# Minibinder mutations at the surface of a PemK/MazF family toxin

The binder covers a surface made mostly of strands and loops on a type II toxin-antitoxin system PemK/MazF family toxin from Lactobacillaceae. This surface mixes nonpolar side chains with exposed backbone, polar groups and charges of both signs. The binder, a 94-residue minibinder, lays its second and third helices across it.

Target sequence: MAFNHQPYGRGDIIIMSNDPKPKNNNEQKGARPWLVVSRILLNENGPFVWALPFTTAERDYPLAFNWTEKMPNTETHGTLLCDQLTALDVKHRWTKPIEHTEIPAEVDYLIQAVLGYK

Starting binder sequence: MEEIKRRLLRLIEAPPFTEEVSVEIEAEAYKAIGKRFKRMDSPRMQRLFKEAMRLYDEVSDIANAAVRAGGTDPELLRRLAEAVERFFAVLAQQ

This is the structural model for those sequences.
């Protein structure tokens, strides 16, 4: 059954369920917030968006972006895991939008570093 | 907040408990944190925020467990309702 939702674009923060998933992997369990980082043109024309997950856990490593501290003017809280870029099948899972935000340049820089760009 | 809490409790009490309902509960709880904690100017507010985030994780975990169990496990749904109550009680604290 196809689910109704509007196309998501860069800067959309959404909740999506991730059930079921392997019990013993490093991914966060259950539904969680995601920051969409792929362009809307891509997202409209395929089944996936590319997104980074938020975690409630405190993380202190170079690719963890402390969103609560660095983006206090948004309603989203947590730590953004810039090393866990994920293709999400938003057309076949239930999702809800949370807000839209500008993506910080530091986050885009971290994504580039993960992917091997300068 | 009280109206949002009552709505979510009604969703839990009205079978079937589905992935759609679970995502709705998690999205509304998450947005409630953002609305309540726009500014955290004091150590007390920071402690309330940390407790709210912990309780949000509990709500999320129980909701996802309820979906995995098929949405009909009365003990998981009772625990979920209790977790939602505790979560909103923390948000209501001044």
């Amino acid at each position: 059954m196809a689910f109704n939702h509007q196309p998501y674009g860069r800067g959309d923060i959404i909740i999506m369920s991730n059930d079921p998933k392997p019990k013993n992997n490093n991914e966060q369990k259950g539904a969680r917030p995601w920051l969409v980082v792929s362009r809307i043109l891509l997202n409209e024309n395929g089944p996936f968006v590319w997104a980074l997950p938020f975690t409630t856990a405190e993380r202190d490593y170079p690719l963890a972006f402390n969103w609560t501290e660095k983006m206090p003017n948004t309603e989203t809280h947590g730590t953004l895991l810039c090393d866990q870029l994920t293709a999400l099948d938003v057309k076949h899972r239930w999702t809800k939008p949370i807000e839209h935000t500008e993506i910080p340049a530091e986050v885009d820089y971290l994504i580039q570093a993960v992917l091997g760009y300068k | 907040m009280e109206e949002i809490k009552r709505r979510l409790l009604r969703l839990i009490e009205a079978p079937p408990f589905t992935e759609e309902v679970s995502v709705e509960i998690e999205a509304e709880a998450y947005k409630a944190i953002g609305k309540r904690f726009k500014r955290m100017d004091s150590p007390r507010m920071q402690r309330l925020f940390k407790e709210a985030m912990r309780l949000y994780d509990e709500v999320s975990d129980i909701a996802n467990a309820a979906v995995r169990a098929g949405g009909t496990d009365p003990e998981l749904l009772r625990r979920l309702a209790e977790a939602v109550e505790r979560f909103f009680a923390v948000l209501a604290q001044q």

All structures and binding outcomes here come from computed models of the complex, and none is measured.

At the start, binder helix 2 runs from target R93, W94 and K96, past target I15, to target H77. Helix 3 meets target G30, A31, T56, E58, T68 and H77. Each candidate is compared with its parent, the best design so far. Residues belong to the binder unless marked as the target's.

## K50Y

For the binder carrying K50Y, the predicted association with the target is disfavored relative to the parent. K50, on helix 3, forms a salt bridge with target E58. Tyrosine replaces a flexible, positive side chain with a bulky neutral ring, which may suit that acidic neighbor poorly. The mutant cannot be placed reliably, so its contacts are unknown, and K50 stays.

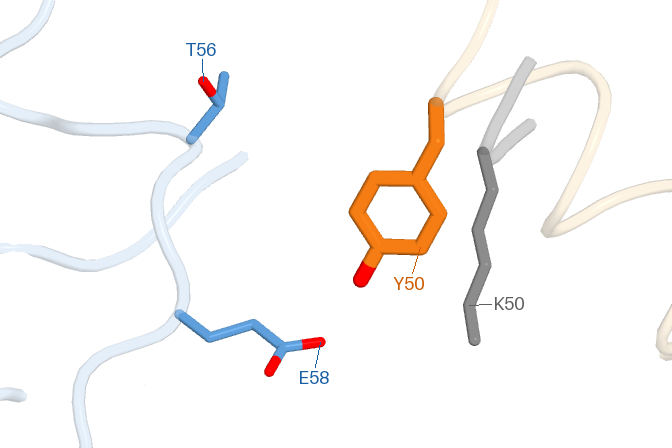
K50Y near target T56 and E58, with the old side chain in gray, the new one in orange and target residues in blue. Each close-up shows one of several predicted models, with close polar atoms joined by dashes; the discussion ignores those that don't recur across predictions.

## Y56Q

Y56Q seems to diminish predicted affinity sharply. In the parent, Y56 on helix 3 only grazes target I15, and with glutamine the model finds no convincing binding arrangement. So light a contact does not explain so large a loss. The ring may fill space or support neighboring side chains in a way that the smaller, polar glutamine cannot. The mutation is dropped.

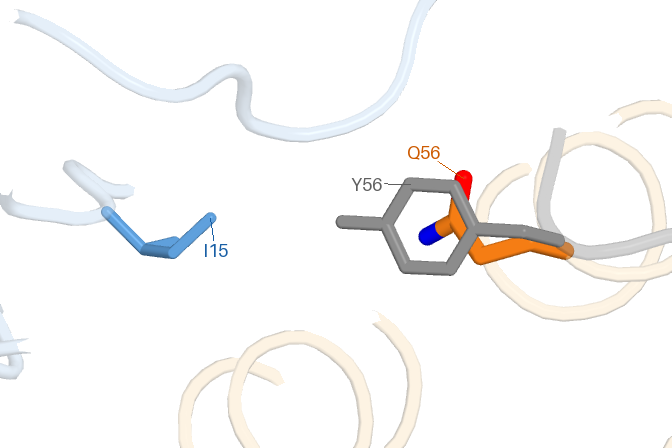
Y56Q beside target I15.

## Y30E

Where Y30E is made, the binder's computed affinity falls steeply. Y30, on helix 2, rests against target I15, P33 and T76 and hydrogen bonds to the backbone of target H77. Tyrosine suits such a site because it combines a broad nonpolar face with a polar tip. Glutamate probably loses that packing and brings a charge into largely nonpolar surroundings, though the mutant's placement is too uncertain to confirm this. Y30 is retained.

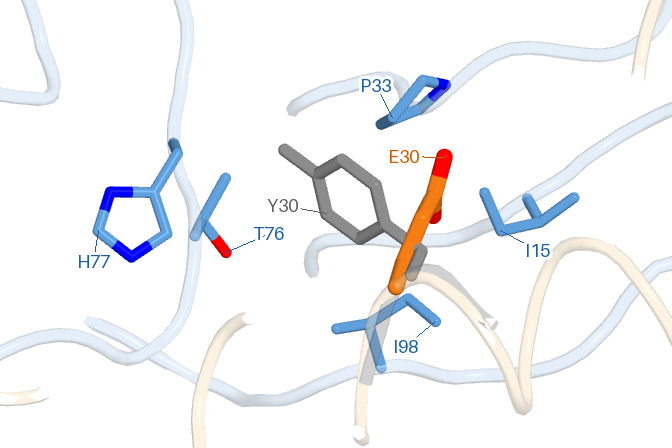
Y30E laid onto the parent's pose, with target I15, P33, T76, H77 and I98.

## D57Y

The predicted outcome of D57Y is a much less stable complex. D57, on helix 3, sits against target T56 and hydrogen bonds to it, a natural pairing of a short carboxylate with threonine. The tyrosine mutant has no dependable pose. Its ring plausibly needs more room than this close approach allows, besides removing the aspartate's hydrogen bond. The starting design remains the parent.

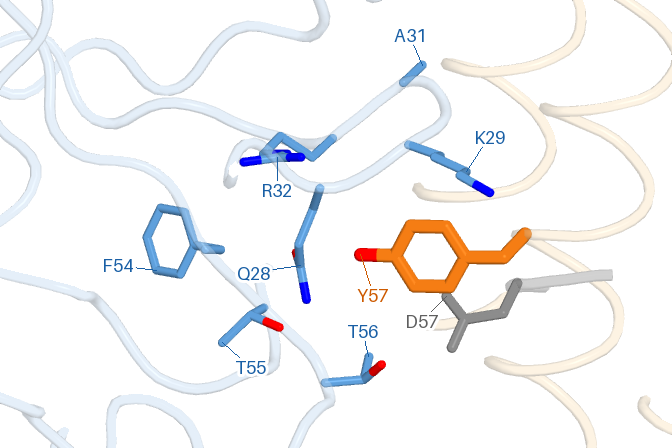
D57Y among target Q28, K29, R32, F54 and T56.

## E26V, F49Y and R68E

Once E26V, F49Y and R68E are introduced, the modelled interaction with the target strengthens. On helix 2, E26 touches target A31, whereas V26 reaches both target A31 and I15, matching a nonpolar side chain to nonpolar partners. On helix 3, Y49 keeps the phenylalanine's packing against target T68 and H77 and adds a hydrogen bond to that threonine. Farther along helix 3, R68 has no persistent contact, and E68 lies near the like charge of target D19.

Elsewhere, Y56 gains packing against target T56, while V23 loses contact with target S17. The added packing and hydrogen bond may outweigh any repulsion, but no single mutation can be credited. All three are carried forward.

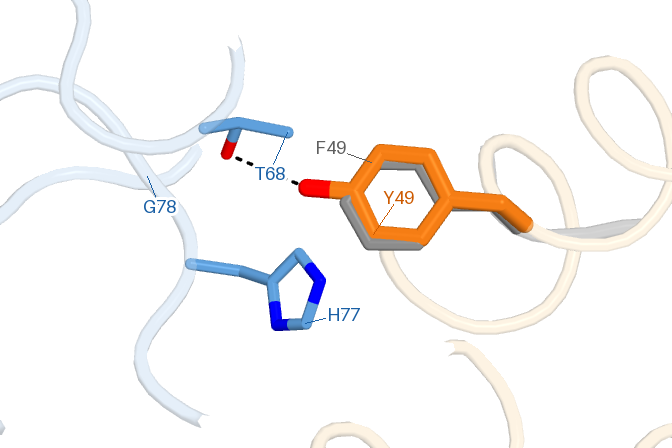
F49Y with target T68, H77 and G78.

## G34Y

Following G34Y, predicted binding is greatly reduced. G34, on helix 2, lies just within reach of target E75 and H77. The tyrosine leans on target E75, and Y49 gains a hydrogen bond to target H77, but K38 loses its salt bridge with target E75. Having no side chain probably lets glycine sit close to this target loop, a fit that a ring would disturb. The parent is unchanged.

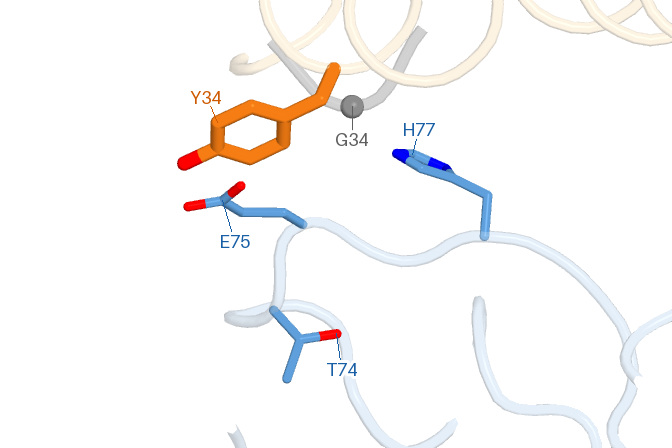
G34Y next to target T74, E75 and H77.

## Y56R

With Y56R, the modelled association is less favorable than the parent's. Arginine gives up the tyrosine's packing against target T56 and hydrogen bonds instead to target H77 and the backbone of target E75. N64 also gains a hydrogen bond to the backbone of target A31.

However, E19 comes away from target W94, Y30 loses its bond to the backbone of target H77, and the salt bridge between K38 and target E75 breaks. These scattered changes suggest that the new polar bonds come at the expense of the wider fit. Y56 stays.

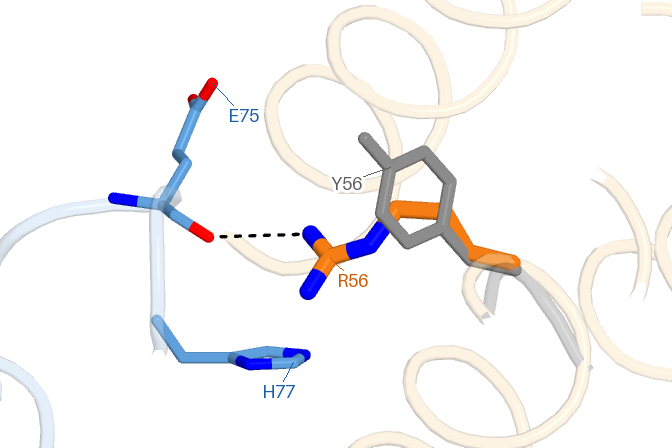
Y56R with target E75 and H77, the parent laid onto the new pose.

## G34K

G34K appears to cut computed affinity severely. The glycine's faint contact with target E75 and H77 gives way to a complex that cannot be modelled with confidence. Lysine might seem a good partner for the target's glutamate, yet it shares the tyrosine's fate at this position. Lack of room would account for both results, and G34 is kept.

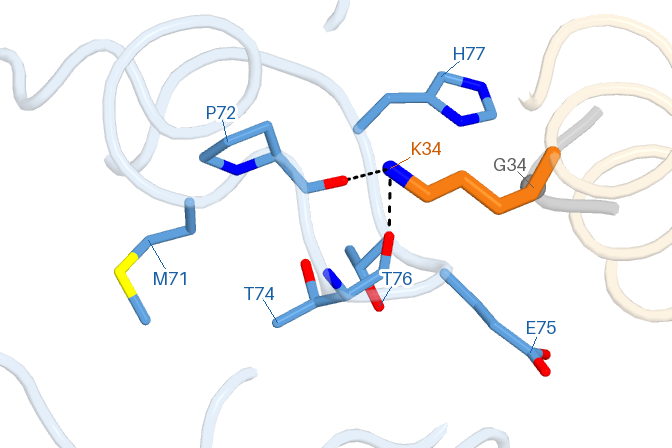
G34K beside target M71, P72, T74, E75, T76 and H77.

## F37K

Where F37K is made, predicted affinity is essentially preserved. F37, on helix 2, uses its backbone to hydrogen bond to target H77. Lysine lies along target T68, P72, T74 and E75, bonding to target T74 and to the backbone of target M71, T74 and T76. Exposed carbonyls in a loop are generally good partners for its amino group.

Meanwhile, K38 loses its salt bridge with target E75, and Y49 loses its hydrogen bond to target T68 and its packing against target H77. Gains and losses apparently cancel, and the candidate is not adopted.

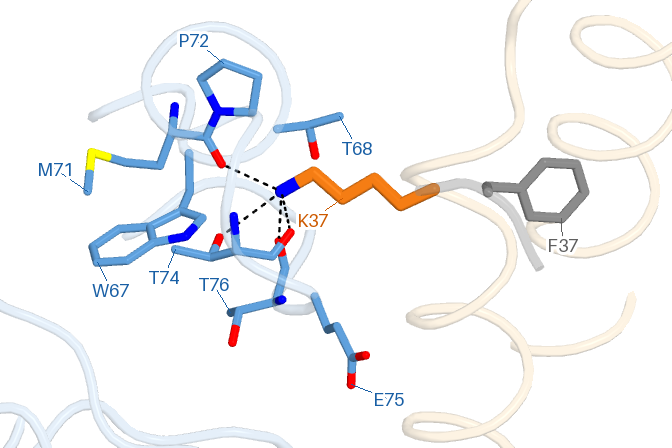
F37K among target T68, M71, P72, T74, E75 and T76.

## E20D, I33V and K38I

Together, E20D, I33V and K38I leave the predicted stability of the complex about unchanged. On helix 2, D20 meets target W94 as E20 does, while the shorter V33 keeps little of the isoleucine's contact with target H77. In the following loop, I38 still lies against target E75 and also reaches target N73, but cannot form the lysine's salt bridge.

Neighboring R39 gains a hydrogen bond to target N73 and a backbone-to-backbone bond with target P72. These may offset the losses, though the separate effects are unresolved. None of the mutations is carried forward.

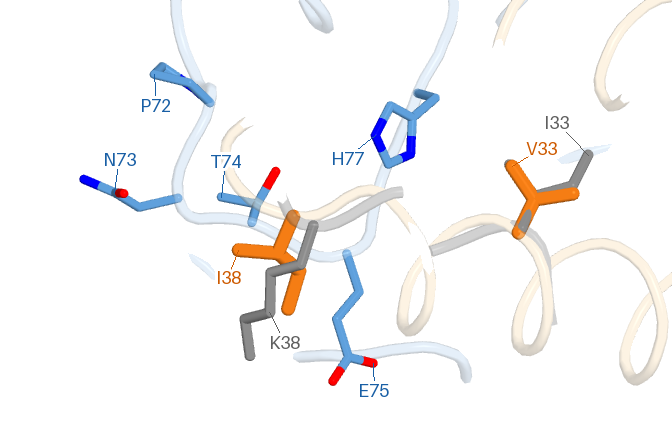
K38I and I33V with target P72, N73, T74, E75 and H77.

## E24D

Once E24D is introduced, the interaction is predicted to strengthen. E24, on helix 2, forms a salt bridge with target K96, and in this candidate D24 packs against the same lysine. That change does not itself explain the gain. One possibility is that aspartate keeps a complementary charge nearby with less flexibility to lose on binding. D24 passes into the parent.

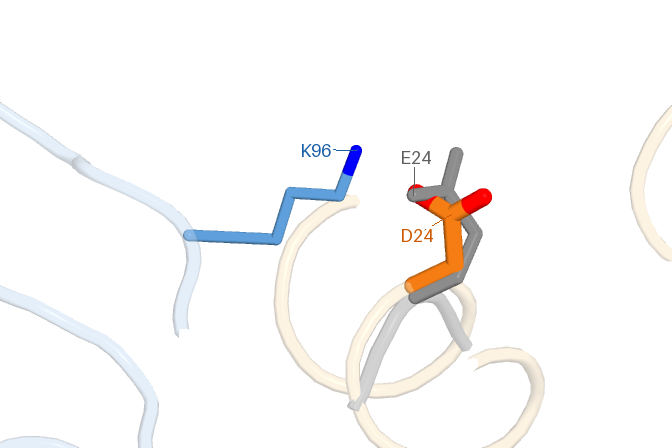
E24D beside target K96.

## E20F

Following E20F, computed binding is about the same. Both glutamate and phenylalanine at this helix 2 position lie against target W94. An aromatic ring looks like an attractive partner for tryptophan, but it brings no evident benefit, which suggests that the contact is not very selective. E20 stays.

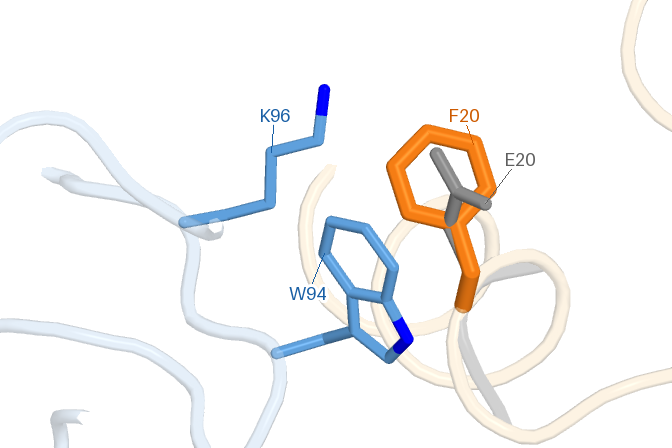
E20F with target W94 and K96.

## D24Y

For the binder carrying D24Y, association is predicted to be less favorable than for the parent. D24 sits against target K96, whereas the larger tyrosine only brushes it. Both acidic residues tried here engage that lysine, so losing the negative charge is a likely cause. D24 is retained.

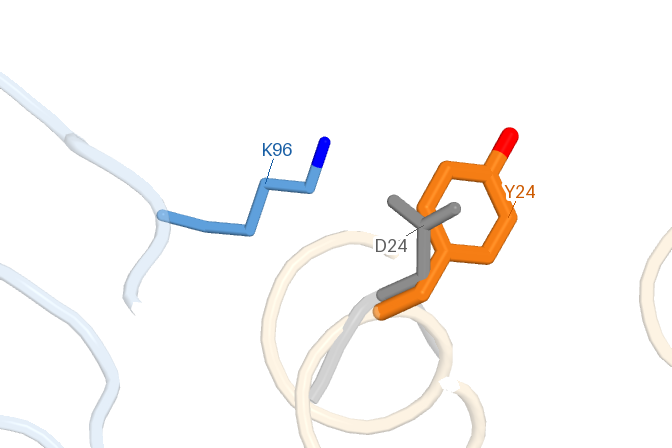
D24Y near target K96.

## V23L

V23L seems to lower the modelled affinity. Leucine on helix 2 touches the same partners as valine, target I15, W94, T95 and K96. E19 gains a hydrogen bond to target S17, and Y30 engages target H77 further. However, V26 loses target I15 and A31, and A27 loses target I15. The longer side chain may prop the middle of the helix away from this nonpolar patch. V23 stays.

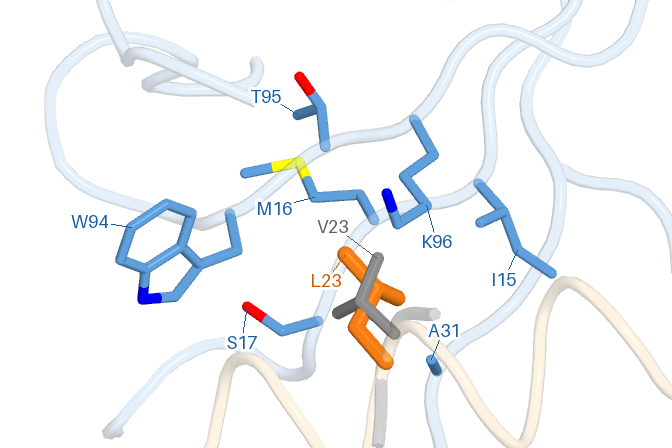
V23L among target I15, S17, A31, W94, T95 and K96.

## F87L

Where F87L is made, the binder's expected affinity climbs. Position 87 is on helix 4, and neither residue there makes lasting contact with the target. At the interface, N64 gains packing against target K29, while E19 stops packing against target S17 and Y49 against target T68. These shifts offer no clear explanation, and the effect may come indirectly from how the binder's helices fit together. L87 is carried forward.

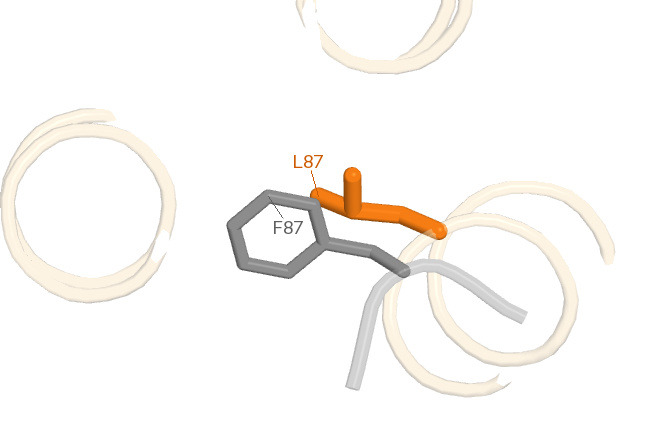
F87L, with no target residue close enough to be drawn.

## N64D

N64D is predicted to stabilize the complex. On helix 3, aspartate keeps the asparagine's packing against target K29 and G30, as its similar shape would suggest. It also places a negative charge near target D19, which would ordinarily be unfavorable, so the contacts leave the gain unexplained. D64 joins the parent.

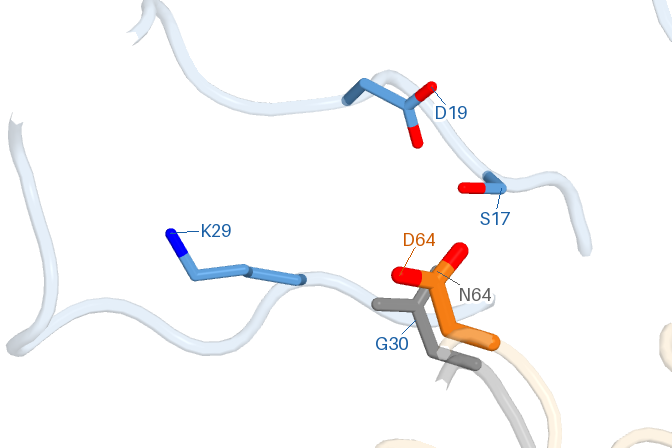
N64D with target S17, D19, K29 and G30.

## K50Q

Once K50Q is introduced, the modelled interaction persists at about the same strength. The salt bridge from helix 3 to target E58 becomes a hydrogen bond. Taken with K50Y in the starting design, this suggests that a flexible hydrogen bond donor is enough here, even without a charge, whereas a rigid ring fits poorly. The parent keeps K50.

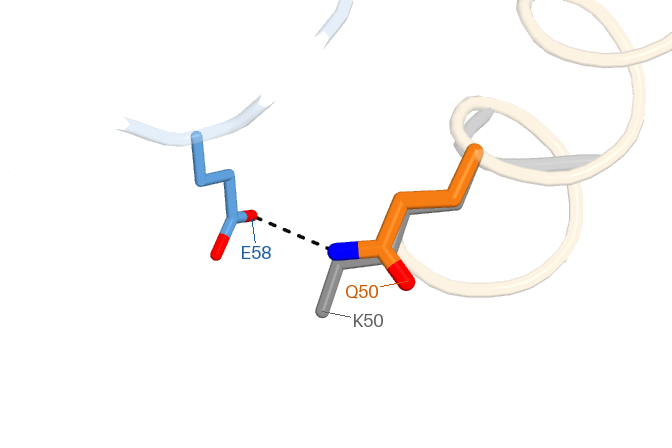
K50Q beside target E58.

## Y56M

Following Y56M, predicted binding is reduced. Y56 rests against target T56, but methionine finds no consistent partner on the target. Y49 regains packing and a hydrogen bond with target T68, and the F37 backbone bonds to target H77. Against this, Y30 loses its packing with target T76 and its hydrogen bonds with target H77. Arginine at position 56 also disturbs Y30, so the Y56 ring may help hold that residue in place. The mutation is dropped.

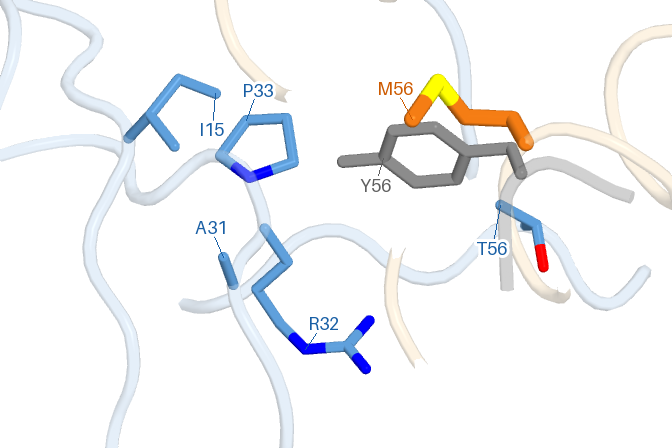
Y56M among target I15, A31, R32, P33 and T56.

## The resulting design

The best design overall carries E24D, E26V, F49Y, N64D, R68E and F87L. Its predicted binding is far better than that of the starting design, and its interface is modelled with confidence.

Final binder sequence: MEEIKRRLLRLIEAPPFTEEVSVDIVAEAYKAIGKRFKRMDSPRMQRLYKEAMRLYDEVSDIADAAVEAGGTDPELLRRLAEAVERLFAVLAQQ

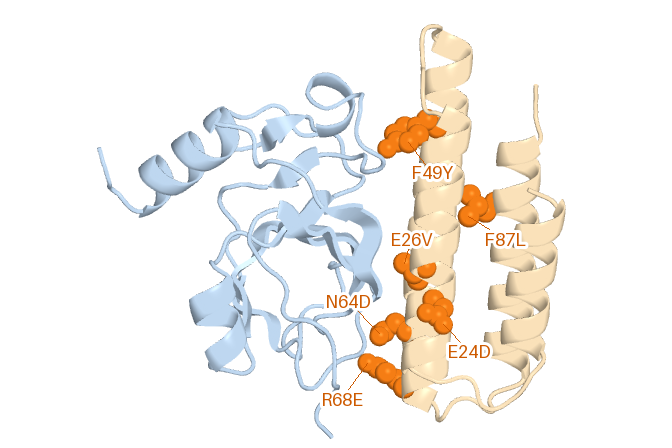
The final complex, with the target in pale blue, the binder in pale orange and side chains that differ from the start as orange spheres.

## What this target wants from a binder

On helix 2, the predictions favor compact nonpolar side chains around target I15, supplied by V23, V26 and A27. Next to them, Y30 packs against target I15, P33, T76 and H77 and hydrogen bonds to the histidine's backbone. Glycine is preferred at position 34. A short acid does best at position 24, where it forms a salt bridge with target K96 in the final model. E19 and K38 add salt bridges with target R93 and E75, respectively.

On helix 3, the predictions favor keeping the aromatic Y56 and the small, polar D57 against target T56, with a flexible donor such as lysine or glutamine at position 50 for target E58. Y49 and M53 lie against target H77, although Y49, V26 and E68 are supported only as a group. D64 and, away from the interface, L87 are favored for reasons the contacts do not reveal.

Positions 20, 37 and 38 tolerate the changes tried without a predicted gain. The models argue against added bulk at positions 23, 34 and 57, tyrosine at 24 or 50, and replacing Y30 or Y56, even where a substitution brings new hydrogen bonds.